Designing an antibody against peptidyl-tRNA hydrolase

The target is peptidyl-tRNA hydrolase from Methanosarcina acetivorans: MSEYKQCIVTRDDLKLSKGKFAVQVAHAALSAAEWASKSDLEKWKEGGQKKIVLRVPTIKDLYELKEKARREGLPTALIQDAGLTEIPAGTVTVLGIGPAKEEVIDKVTRDLKLV

The starting antibody Fv is: VH: EVQLVESGGGLVQPGGSLRLSCAASGFTFSHYWMNWVRQAPGKGLEWVGEIKSKRNKYTTHYAESVKGRFTISRDDSKNSLYLQMNSLKTEDTAVYYCARLGPPVVPYQPVDENFGPWGQGTTVTVSS VL: DIVMTQTPLSLSVTPGQPASISCKSSQSVENEYGDTFLNWVLQKPGQSPQRLIYEAFMRQSGVPDRFSGSGSGTDFTLKISRVEAEDVGVYYCMQHFSYPTFGQGTKLEIK

Computed backbone of the complex, before any changes:
Amino acid sequence: MSEYKQCIVTRDDLKLSKGKFAVQVAHAALSAAEWASKSDLEKWKEGGQKKIVLRVPTIKDLYELKEKARREGLPTALIQDAGLTEIPAGTVTVLGIGPAKEEVIDKVTRDLKLV
Amino acid sequence: EVQLVESGGGLVQPGGSLRLSCAASGFTFSHYWMNWVRQAPGKGLEWVGEIKSKRNKYTTHYAESVKGRFTISRDDSKNSLYLQMNSLKTEDTAVYYCARLGPPVVPYQPVDENFGPWGQGTTVTVSS
Amino acid sequence: DIVMTQTPLSLSVTPGQPASISCKSSQSVENEYGDTFLNWVLQKPGQSPQRLIYEAFMRQSGVPDRFSGSGSGTDFTLKISRVEAEDVGVYYCMQHFSYPTFGQGTKLEIK
């Protein structure tokens, strides 16, 4: 019996207001899901669209995770935000990984900390 | 599919004017900053200018080589980008591309989706 | 404006051999949060430019693993581990930390 989940990975080095943080997570979830296979997407939806929000120290960690996810054949979306006044337009904020089978997602995200 | 199609190029004399158009499809044009990039014969790519989205009040910026002579505009209802070129010089001879170069203008954008493809370009020749 | 300087301006490479292209910016193209506003772009003969690498390190979707980007601050490198015939064209680095600017281009040919 396979469970399905999606992980959204955030940066600790970028201080977002609660509202903007929540919206960035939502964008990553939607955008990454658009790249999932129809089968994985349907199974994830049937299981309640489980989402886990994780954190990493820096943008380099997001880059490394995206590459690891690509090698595992996982859908991803690396999200830029143009709305923050203290940072340049196009700043990378979050990474969406999945939805996909939990065991595949875990190969990439197992050791990451929860938000 | 994302498509950008440039048109309006041609032969024009120094001091003349020409207006280029770029038709966009396959993406939400109004959300993106748009750019003109040119390539003179046998030369590299040169950024010409940008126009931002409605959220950024359609502000424009230009390379120093064209400032004061070129004007970029857009019509989001027609998914169209324009370049008005005045006081043309022989050194303006180039293939002109419209392009997305990033960054996004919405609260989010997948980075893989924020660049290109470019069109095939339209050729502008300025000679006597 | 941020000036992007590429070296070499021309490469002639035997198929299967590696290639390396250097790009130096006149000022940092990194923001204080570590984002790197550096793309590598390839223009194949008779074609419009296409992006290979974004954020200095990340391969565009569909780009083979033999392409890799590295560097930080003002010094960046594109490497091709094994050049193939389809890699012929002109390679540009470009930055978008400020208003976009391109390097002069590096023409890669097969010898």
């Amino acid at each position: 019996m396979s469970e399905y989940k999606q992980c959204i990975v955030t940066r600790d080095d970028l201080k977002l207001s609660k509202g903007k943080f929540a919206v960035q997570v939502a964008h990553a979830a939607l955008s990454a899901a658009e790249w999932a296979s129809k089968s994985d997407l349907e199974k994830w939806k049937e299981g309640g669209q489980k989402k886990i929000v994780l954190r990493v120290p820096t943008i380099k960690d997001l880059y490394e995770l995206k590459e690891k996810a690509r090698r595992e054949g996982l859908p991803t979306a690396l999200i830029q935000d143009a709305g923050l006044t203290e940072i340049p337009a196009g700043t990378v904020t979050v990474l969406g990984i999945g939805p996909a089978k939990e065991e595949v997602i875990d190969k990439v995200t197992r050791d990451l900390k929860l938000v | 599919e994302v498509q950008l199609v440039e048109s309006g190029g041609g032969l024009v004399q120094p001091g003349g004017s020409l207006r280029l158009s770029c038709a966009a499809s396959g993406f939400t044009f109004s959300h993106y900053w748009m750019n003109w990039v040119r390539q003179a014969p046998g030369k590299g790519l040169e950024w010409v200018g940008e126009i931002k989205s409605k959220r950024n009040k359609y502000t424009t910026h230009y390379a120093e080589s064209v400032k004061g002579r070129f004007t970029i505009s857009r019509d989001d209802s027609k998914n169209s980008l324009y370049l008005q070129m005045n006081s043309l010089k022989t050194e303006d001879t180039a293939v002109y591309y419209c392009a997305r170069l990033g960054p996004p203008v919405v609260p989010y954008q997948p980075v893989d989706e924020n660049f290109g493809p470019w069109g095939q370009g339209t050729t502008v020749t300025v000679s006597s | 404006d941020i000036v992007m300087t590429q070296t070499p301006l021309s490469l002639s490479v035997t198929p299967g051999q590696p290639a390396s292209i250097s790009c130096k910016s006149s000022q940092s193209v990194e923001n204080e949060y570590g984002d790197t506003f550096l793309n590598w772009v390839l223009q194949k003969p008779g074609q419009s430019p296409q992006r290979l690498i974004y954020e200095a390190f990340m391969r565009q979707s569909g780009v083979p693993d033999r392409f890799s980007g590295s560097g930080s601050g003002t010094d960046f490198t594109l490497k091709i581990s094994r050049v193939e015939a389809e890699d012929v064209g002109v390679y540009y680095c470009m930055q978008h930390f400020s208003y976009p600017t391109f390097g002069q281009g590096t023409k890669l040919e097969i010898k």

The heavy-chain CDR3 loop lies along the target strand containing Leu78 to Gln80 and reaches His27 on a helix. The light-chain loops meet target Arg11, Thr91 and the helix bearing Tyr63. Numbering is sequential along each chain. All structures and binding outcomes here are computed, and none has been measured.

1. What does light-chain E32H + Y54D do, when Glu32 has no stable contact and Tyr54 only grazes target Lys66 and Leu78? It is expected to hurt greatly compared with the starting design. The mutant cannot be placed reliably on the target, so no contacts explain the loss.

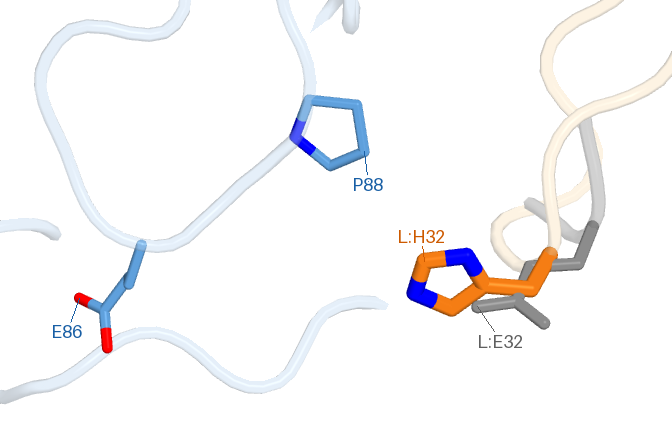
Light-chain E32H is shown with target Glu86 and Pro88, with the old side chain gray, the new one orange and the target blue. These views use one predicted model apiece and draw its polar contacts as dashes; the discussion ignores those that don't recur across predictions.

2. Light-chain Phe37 brushes target Ala89 and Gly90, while light-chain Arg59 forms a salt bridge with target Glu67 near the like-charged Arg70. How does F37T + R59Q fare? Little change is expected, and the starting design stays. Thr37 packs against target Ala89 and Gln59 loses contact. Losing an attraction and a repulsion together may even out.

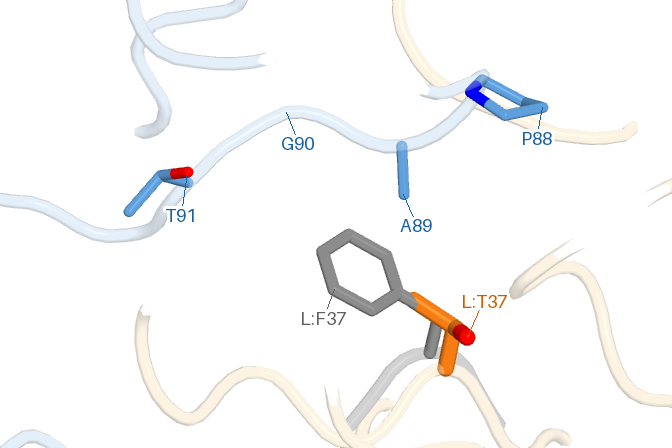
Light-chain F37T is shown with target Ala89 and Gly90.

3. What about heavy-chain P107D + G116D? Pro107 rests on target His27 and hydrogen-bonds through its backbone to Gln24, while heavy-chain Gly116 has no lasting contact. The pair is expected to help and becomes the best design so far. Asp107 makes a backbone-to-backbone hydrogen bond with target Ala82, while Asp116 finds no partner. Removing proline may let the loop settle differently, though neither substitution is tested alone.

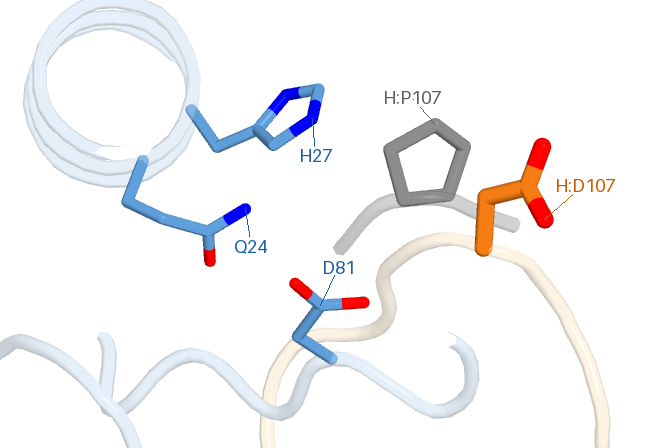
Heavy-chain P107D is shown with target Gln24, His27 and Asp81.

4. Heavy-chain Tyr108 lies against target His27 and Ile79, and light-chain Met58 against target Tyr63 and Glu67. What follows from heavy-chain Y108G + light-chain M58I? The combination is expected to hurt. Gly108 gains a backbone hydrogen bond with target Gln80, and Ile58 keeps only Tyr63. Both positions give up packing, so this mutant cannot show which is responsible.

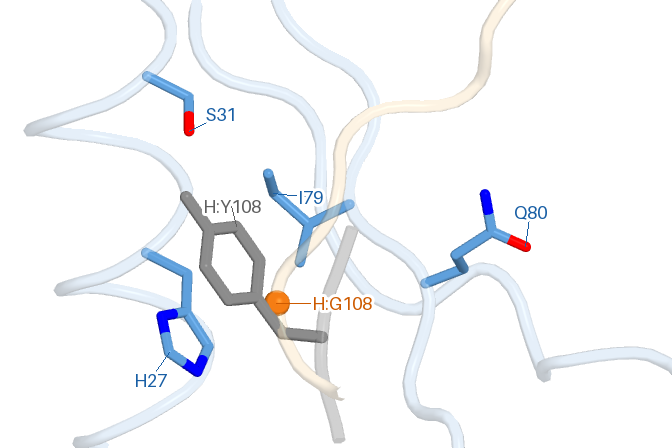
Heavy-chain Y108G is shown with target His27, Ile79 and Gln80.

5. Does light-chain N31H + Y99R matter, given that Asn31 only skims target Thr85 and Tyr99 has no regular partner? It is expected to hurt. Neither new residue holds the target, and the antibody shifts, losing the contacts of light-chain Tyr33 with target Leu84. The effect is probably indirect.

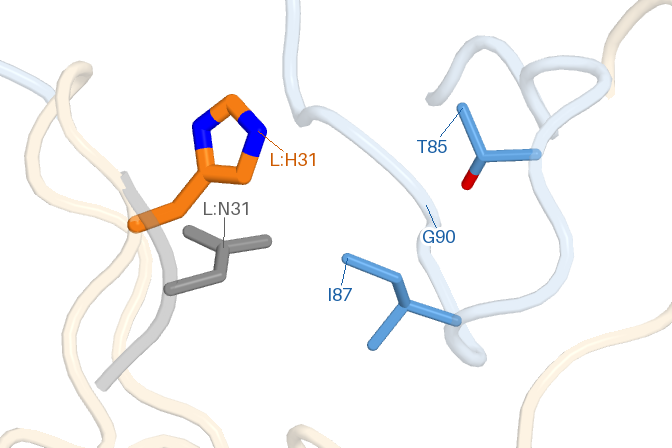
Light-chain N31H is shown with target Thr85, Ile87 and Gly90.

6. Heavy-chain Pro103 sits against target Gln80 and Ala89, and heavy-chain Asp107 bonds to the backbone of target Ala82. Where does P103H + D107L lead? These substitutions are expected to hurt. His103 meets target Pro88 and Ala89, and Leu107 keeps the backbone bond. Losing proline's rigidity or aspartate's polarity could be the cost, but the contacts do not settle it.

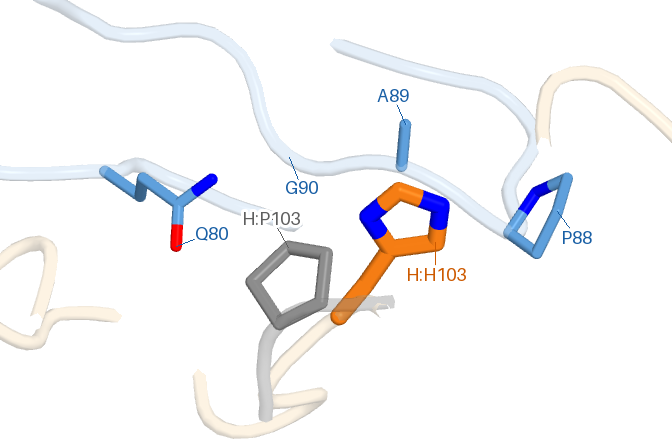
Heavy-chain P103H is shown with target Gln80, Pro88 and Ala89.

7. How does heavy-chain Y108G + V111I compare? Tyr108 touches target His27 and Ile79, while Val111 packs against target Leu78 and Gln80 and bonds to the Leu78 backbone. Expected to help, this mutant becomes the best design so far. Ile111 keeps valine's contacts, and Gly108 adds a backbone bond with target Gln80. Flexible glycine and a larger hydrophobic side chain may fit the strand together. Since Y108G also appears in mutant 4, its partner seems to matter.

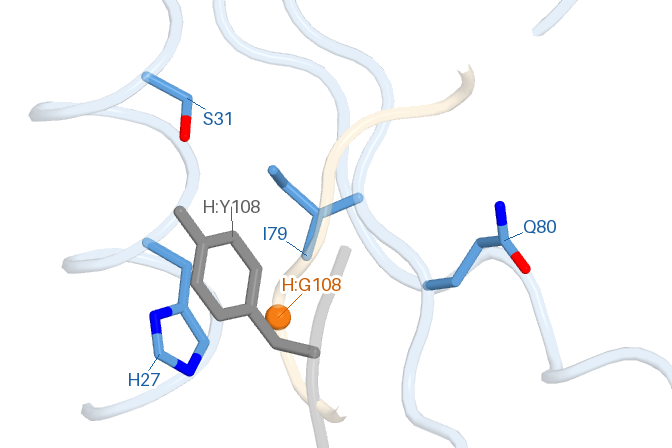
Heavy-chain Y108G is shown with target His27, Ser31, Ile79 and Gln80.

8. Heavy-chain Asp107 now bonds to the target backbone at Ala82 and Gly83, near the like-charged Asp81, and heavy-chain Gln109 grazes target Leu78 to Gln80. What comes of D107P + Q109I? No real difference is expected, and it is not kept. Pro107 rests on target Ala82, Ile109 has no stable contact, and heavy-chain Gly108 loses its backbone bond. A new salt bridge from heavy-chain Lys52 to target Glu86 may compensate.

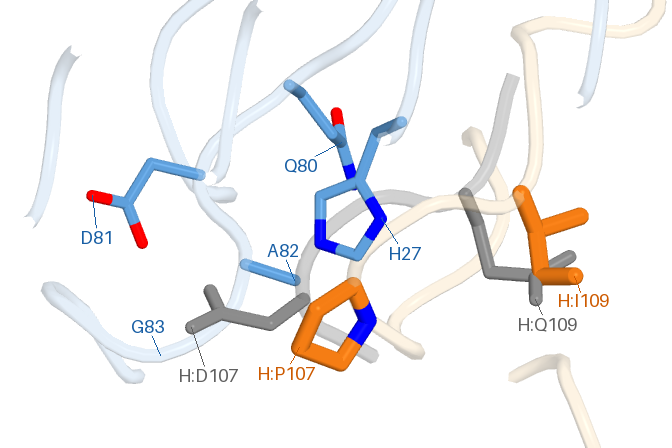
Heavy-chain D107P + Q109I is shown with target Gln80, Asp81, Ala82 and Gly83.

9. What happens with heavy-chain Q109L + light-chain Y33V? Gln109 hardly meets the strand, while Tyr33 packs against target Leu14, Leu84, Thr85 and Thr91 and hydrogen-bonds to Arg11 and Leu84. The change is expected to hurt. Leu109 gains a backbone bond with target Gln80, but Val33 no longer reaches target Leu84 or Thr85. Tyrosine's length and hydroxyl are probably missed.

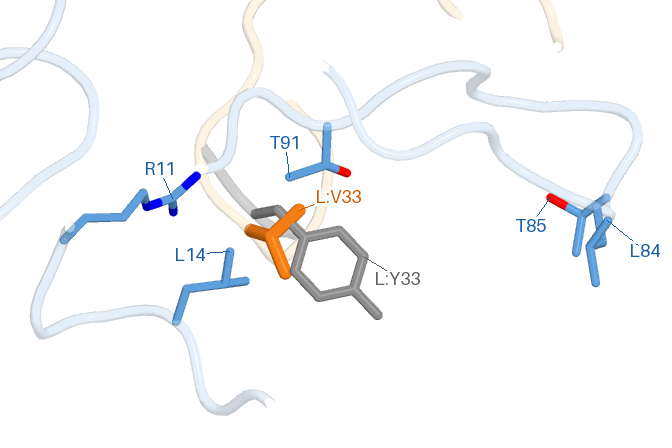
Light-chain Y33V is shown with target Arg11, Leu14, Leu84, Thr85 and Thr91.

10. Heavy-chain Val105 lightly touches target Ala82 and Pro88, as heavy-chain Val106 does Gln80 and Ala82. What is the effect of V105W + V106A? It is expected to hurt. Trp105 packs against target Ala89 and Ala106 remains peripheral, but light-chain Tyr33 lets go of target Leu84. The bulky ring may disturb the fit around this target loop.

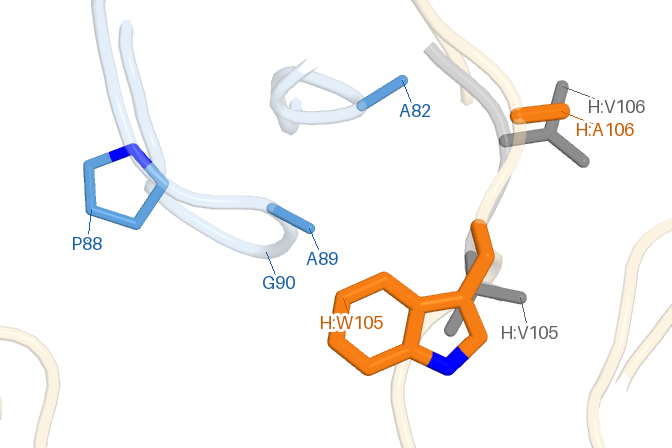
Heavy-chain V105W + V106A is shown with target Ala82, Pro88 and Ala89.

11. And heavy-chain D107P + light-chain D35N? Asp107 bonds to target Ala82 and Gly83, while Asp35 touches target Thr91 and bonds to the Val92 backbone. Together the substitutions are expected to hurt. Asn35 adds a bond to target Gly90, and Pro107 trades its bonds for packing on Ala82. D107P is tolerated in mutant 8, so suspicion falls on the lost charge of Asp35, which pairs with target Arg11 in the starting design.

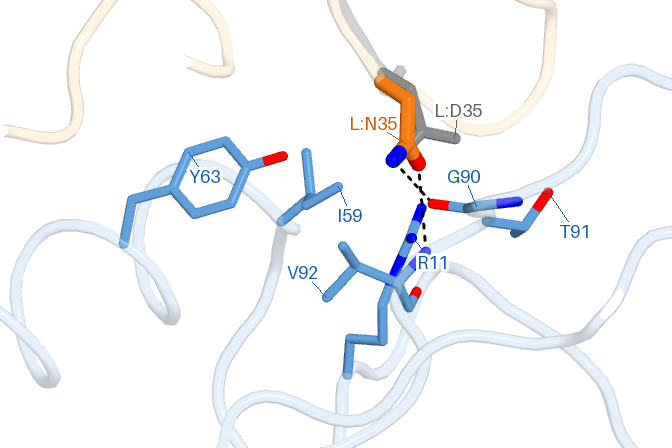
Light-chain D35N is shown with target Arg11, Gly90, Thr91 and Val92.

12. Heavy-chain Ile111 holds target Leu78 and Gln80, and light-chain Arg59 pairs with target Glu67. How does heavy-chain I111Q + light-chain R59E do? It is expected to be about neutral and is set aside. Gln111 keeps the strand contacts and adds hydrogen bonds to target Tyr63 and Lys66, while Glu59 has no partner. Those gains may balance losses elsewhere, including at target Leu84.

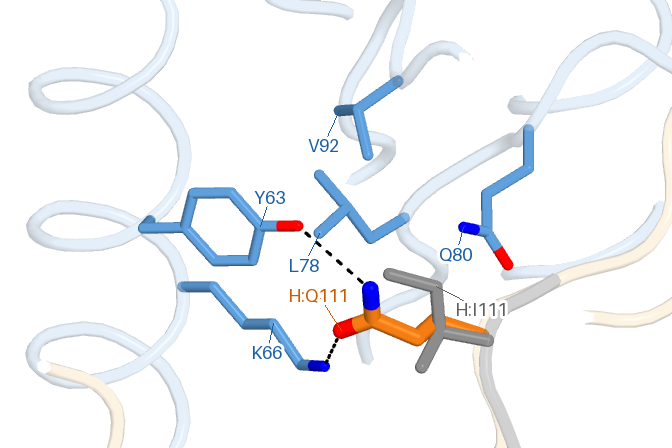
Heavy-chain I111Q is shown with target Tyr63, Lys66, Leu78 and Gln80.

13. What of heavy-chain W33Y + light-chain M58I, where Trp33 lies on target Pro88 and Met58 on target Tyr63? This pair is expected to hurt. Heavy-chain Tyr33 only brushes target Glu86, while Ile58 retains Tyr63. Both mutants containing M58I fall behind, hinting that flexible methionine suits the helix better than branched isoleucine, although lost tryptophan packing may contribute.

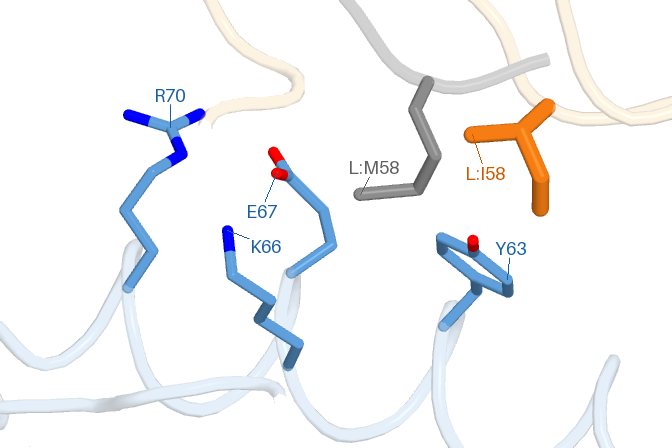
Light-chain M58I is shown with target Tyr63, Lys66 and Glu67.

14. With heavy-chain Trp33 on target Pro88 and light-chain Arg59 paired with target Glu67, what does heavy-chain W33R + light-chain R59S bring? It is expected to help and becomes the best design so far. Ser59 makes no lasting contact. Arg33 packs against target Glu86 and Ile87, as heavy-chain Lys52 now does, and heavy-chain Ser53 hydrogen-bonds to Glu86. Positive charge may suit this acidic spot, though Arg33 shows no salt bridge and is not tested alone.

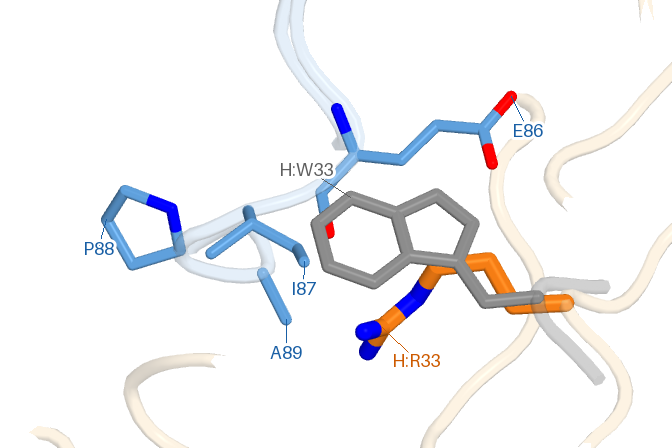
Heavy-chain W33R is shown with target Glu86, Ile87 and Pro88.

15. Heavy-chain Gly108 skims target His27 and Ser31, and light-chain Asn31 skims target Ala89 to Thr91. How does heavy-chain G108H + light-chain N31Y turn out? The larger residues are expected to hurt. His108 hydrogen-bonds to target Gln24, His27 and Gln80, and Tyr31 packs against target Pro88, Gly90 and Thr91. However, heavy-chain Arg33 loses target Ile87 and heavy-chain Ile111 loses target Gln80, so the new contacts may displace more useful ones.

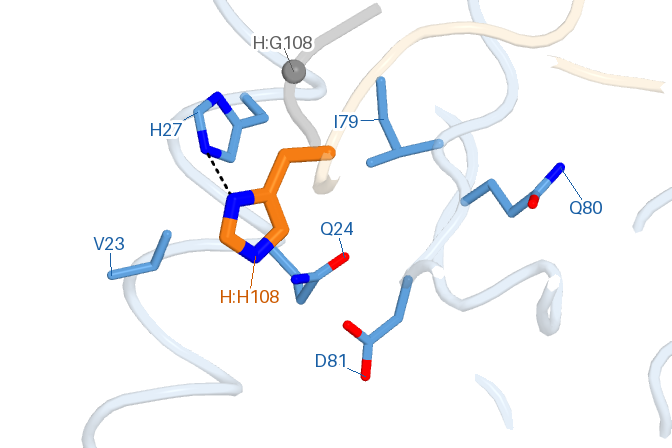
Heavy-chain G108H is shown with target Gln24, His27 and Gln80.

16. What does heavy-chain D107P + I111V do, when Asp107 bonds to target Ala82 and Ile111 bonds to target Leu78 and touches Gln80? It is expected to hurt slightly. Pro107 rests on Ala82, and Val111 keeps the backbone bond but not the Gln80 packing. A somewhat looser fit along the strand may explain the small loss.

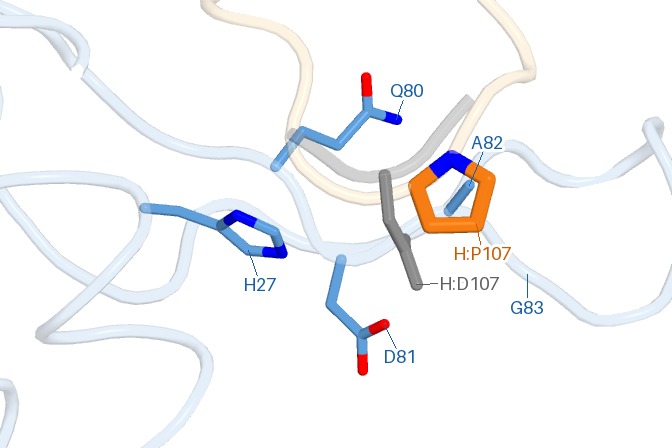
Heavy-chain D107P is shown with target Gln80, Asp81 and Ala82.

The best design overall is mutant 14, which carries heavy-chain W33R + P107D + Y108G + V111I + G116D and light-chain R59S. It is predicted to bind far better than the start, with moderate confidence in the modelled interface.

Its sequence is: VH: EVQLVESGGGLVQPGGSLRLSCAASGFTFSHYRMNWVRQAPGKGLEWVGEIKSKRNKYTTHYAESVKGRFTISRDDSKNSLYLQMNSLKTEDTAVYYCARLGPPVVDGQPIDENFDPWGQGTTVTVSS VL: DIVMTQTPLSLSVTPGQPASISCKSSQSVENEYGDTFLNWVLQKPGQSPQRLIYEAFMSQSGVPDRFSGSGSGTDFTLKISRVEAEDVGVYYCMQHFSYPTFGQGTKLEIK

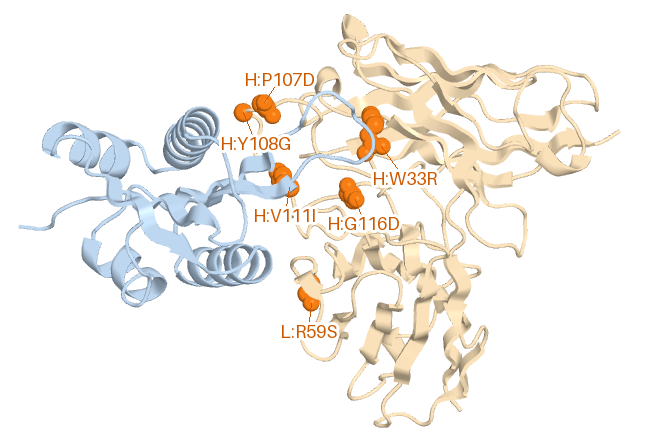
The final complex is shown with the target pale blue, the binder pale orange and the side chains that differ from the start as orange spheres.

The predictions favor a heavy-chain CDR3 that follows the target from Leu78 to Ala82 through hydrogen bonds involving the backbone. The preferred heavy-chain combination has proline at 103, aspartate at 107, glycine at 108 and isoleucine at 111, where glutamine also appears tolerable. Around target Glu86 and Ile87, they favor long, positive side chains at heavy-chain 33 and 52, supported by polar Ser53 and Asn56.

On the light-chain side, they favor keeping aromatic Tyr33 and acidic Asp35 near target Arg11 and Thr91, and hydrophobic Phe57 and Met58 against target Tyr63. The salt bridge from light-chain Arg59 appears dispensable. The predictions discourage tryptophan at heavy-chain 105, valine at light-chain 33, isoleucine at light-chain 58 and especially light-chain E32H + Y54D, a reminder that residues with little contact are not necessarily free to change. Because substitutions come in pairs throughout, each single-position preference remains an inference.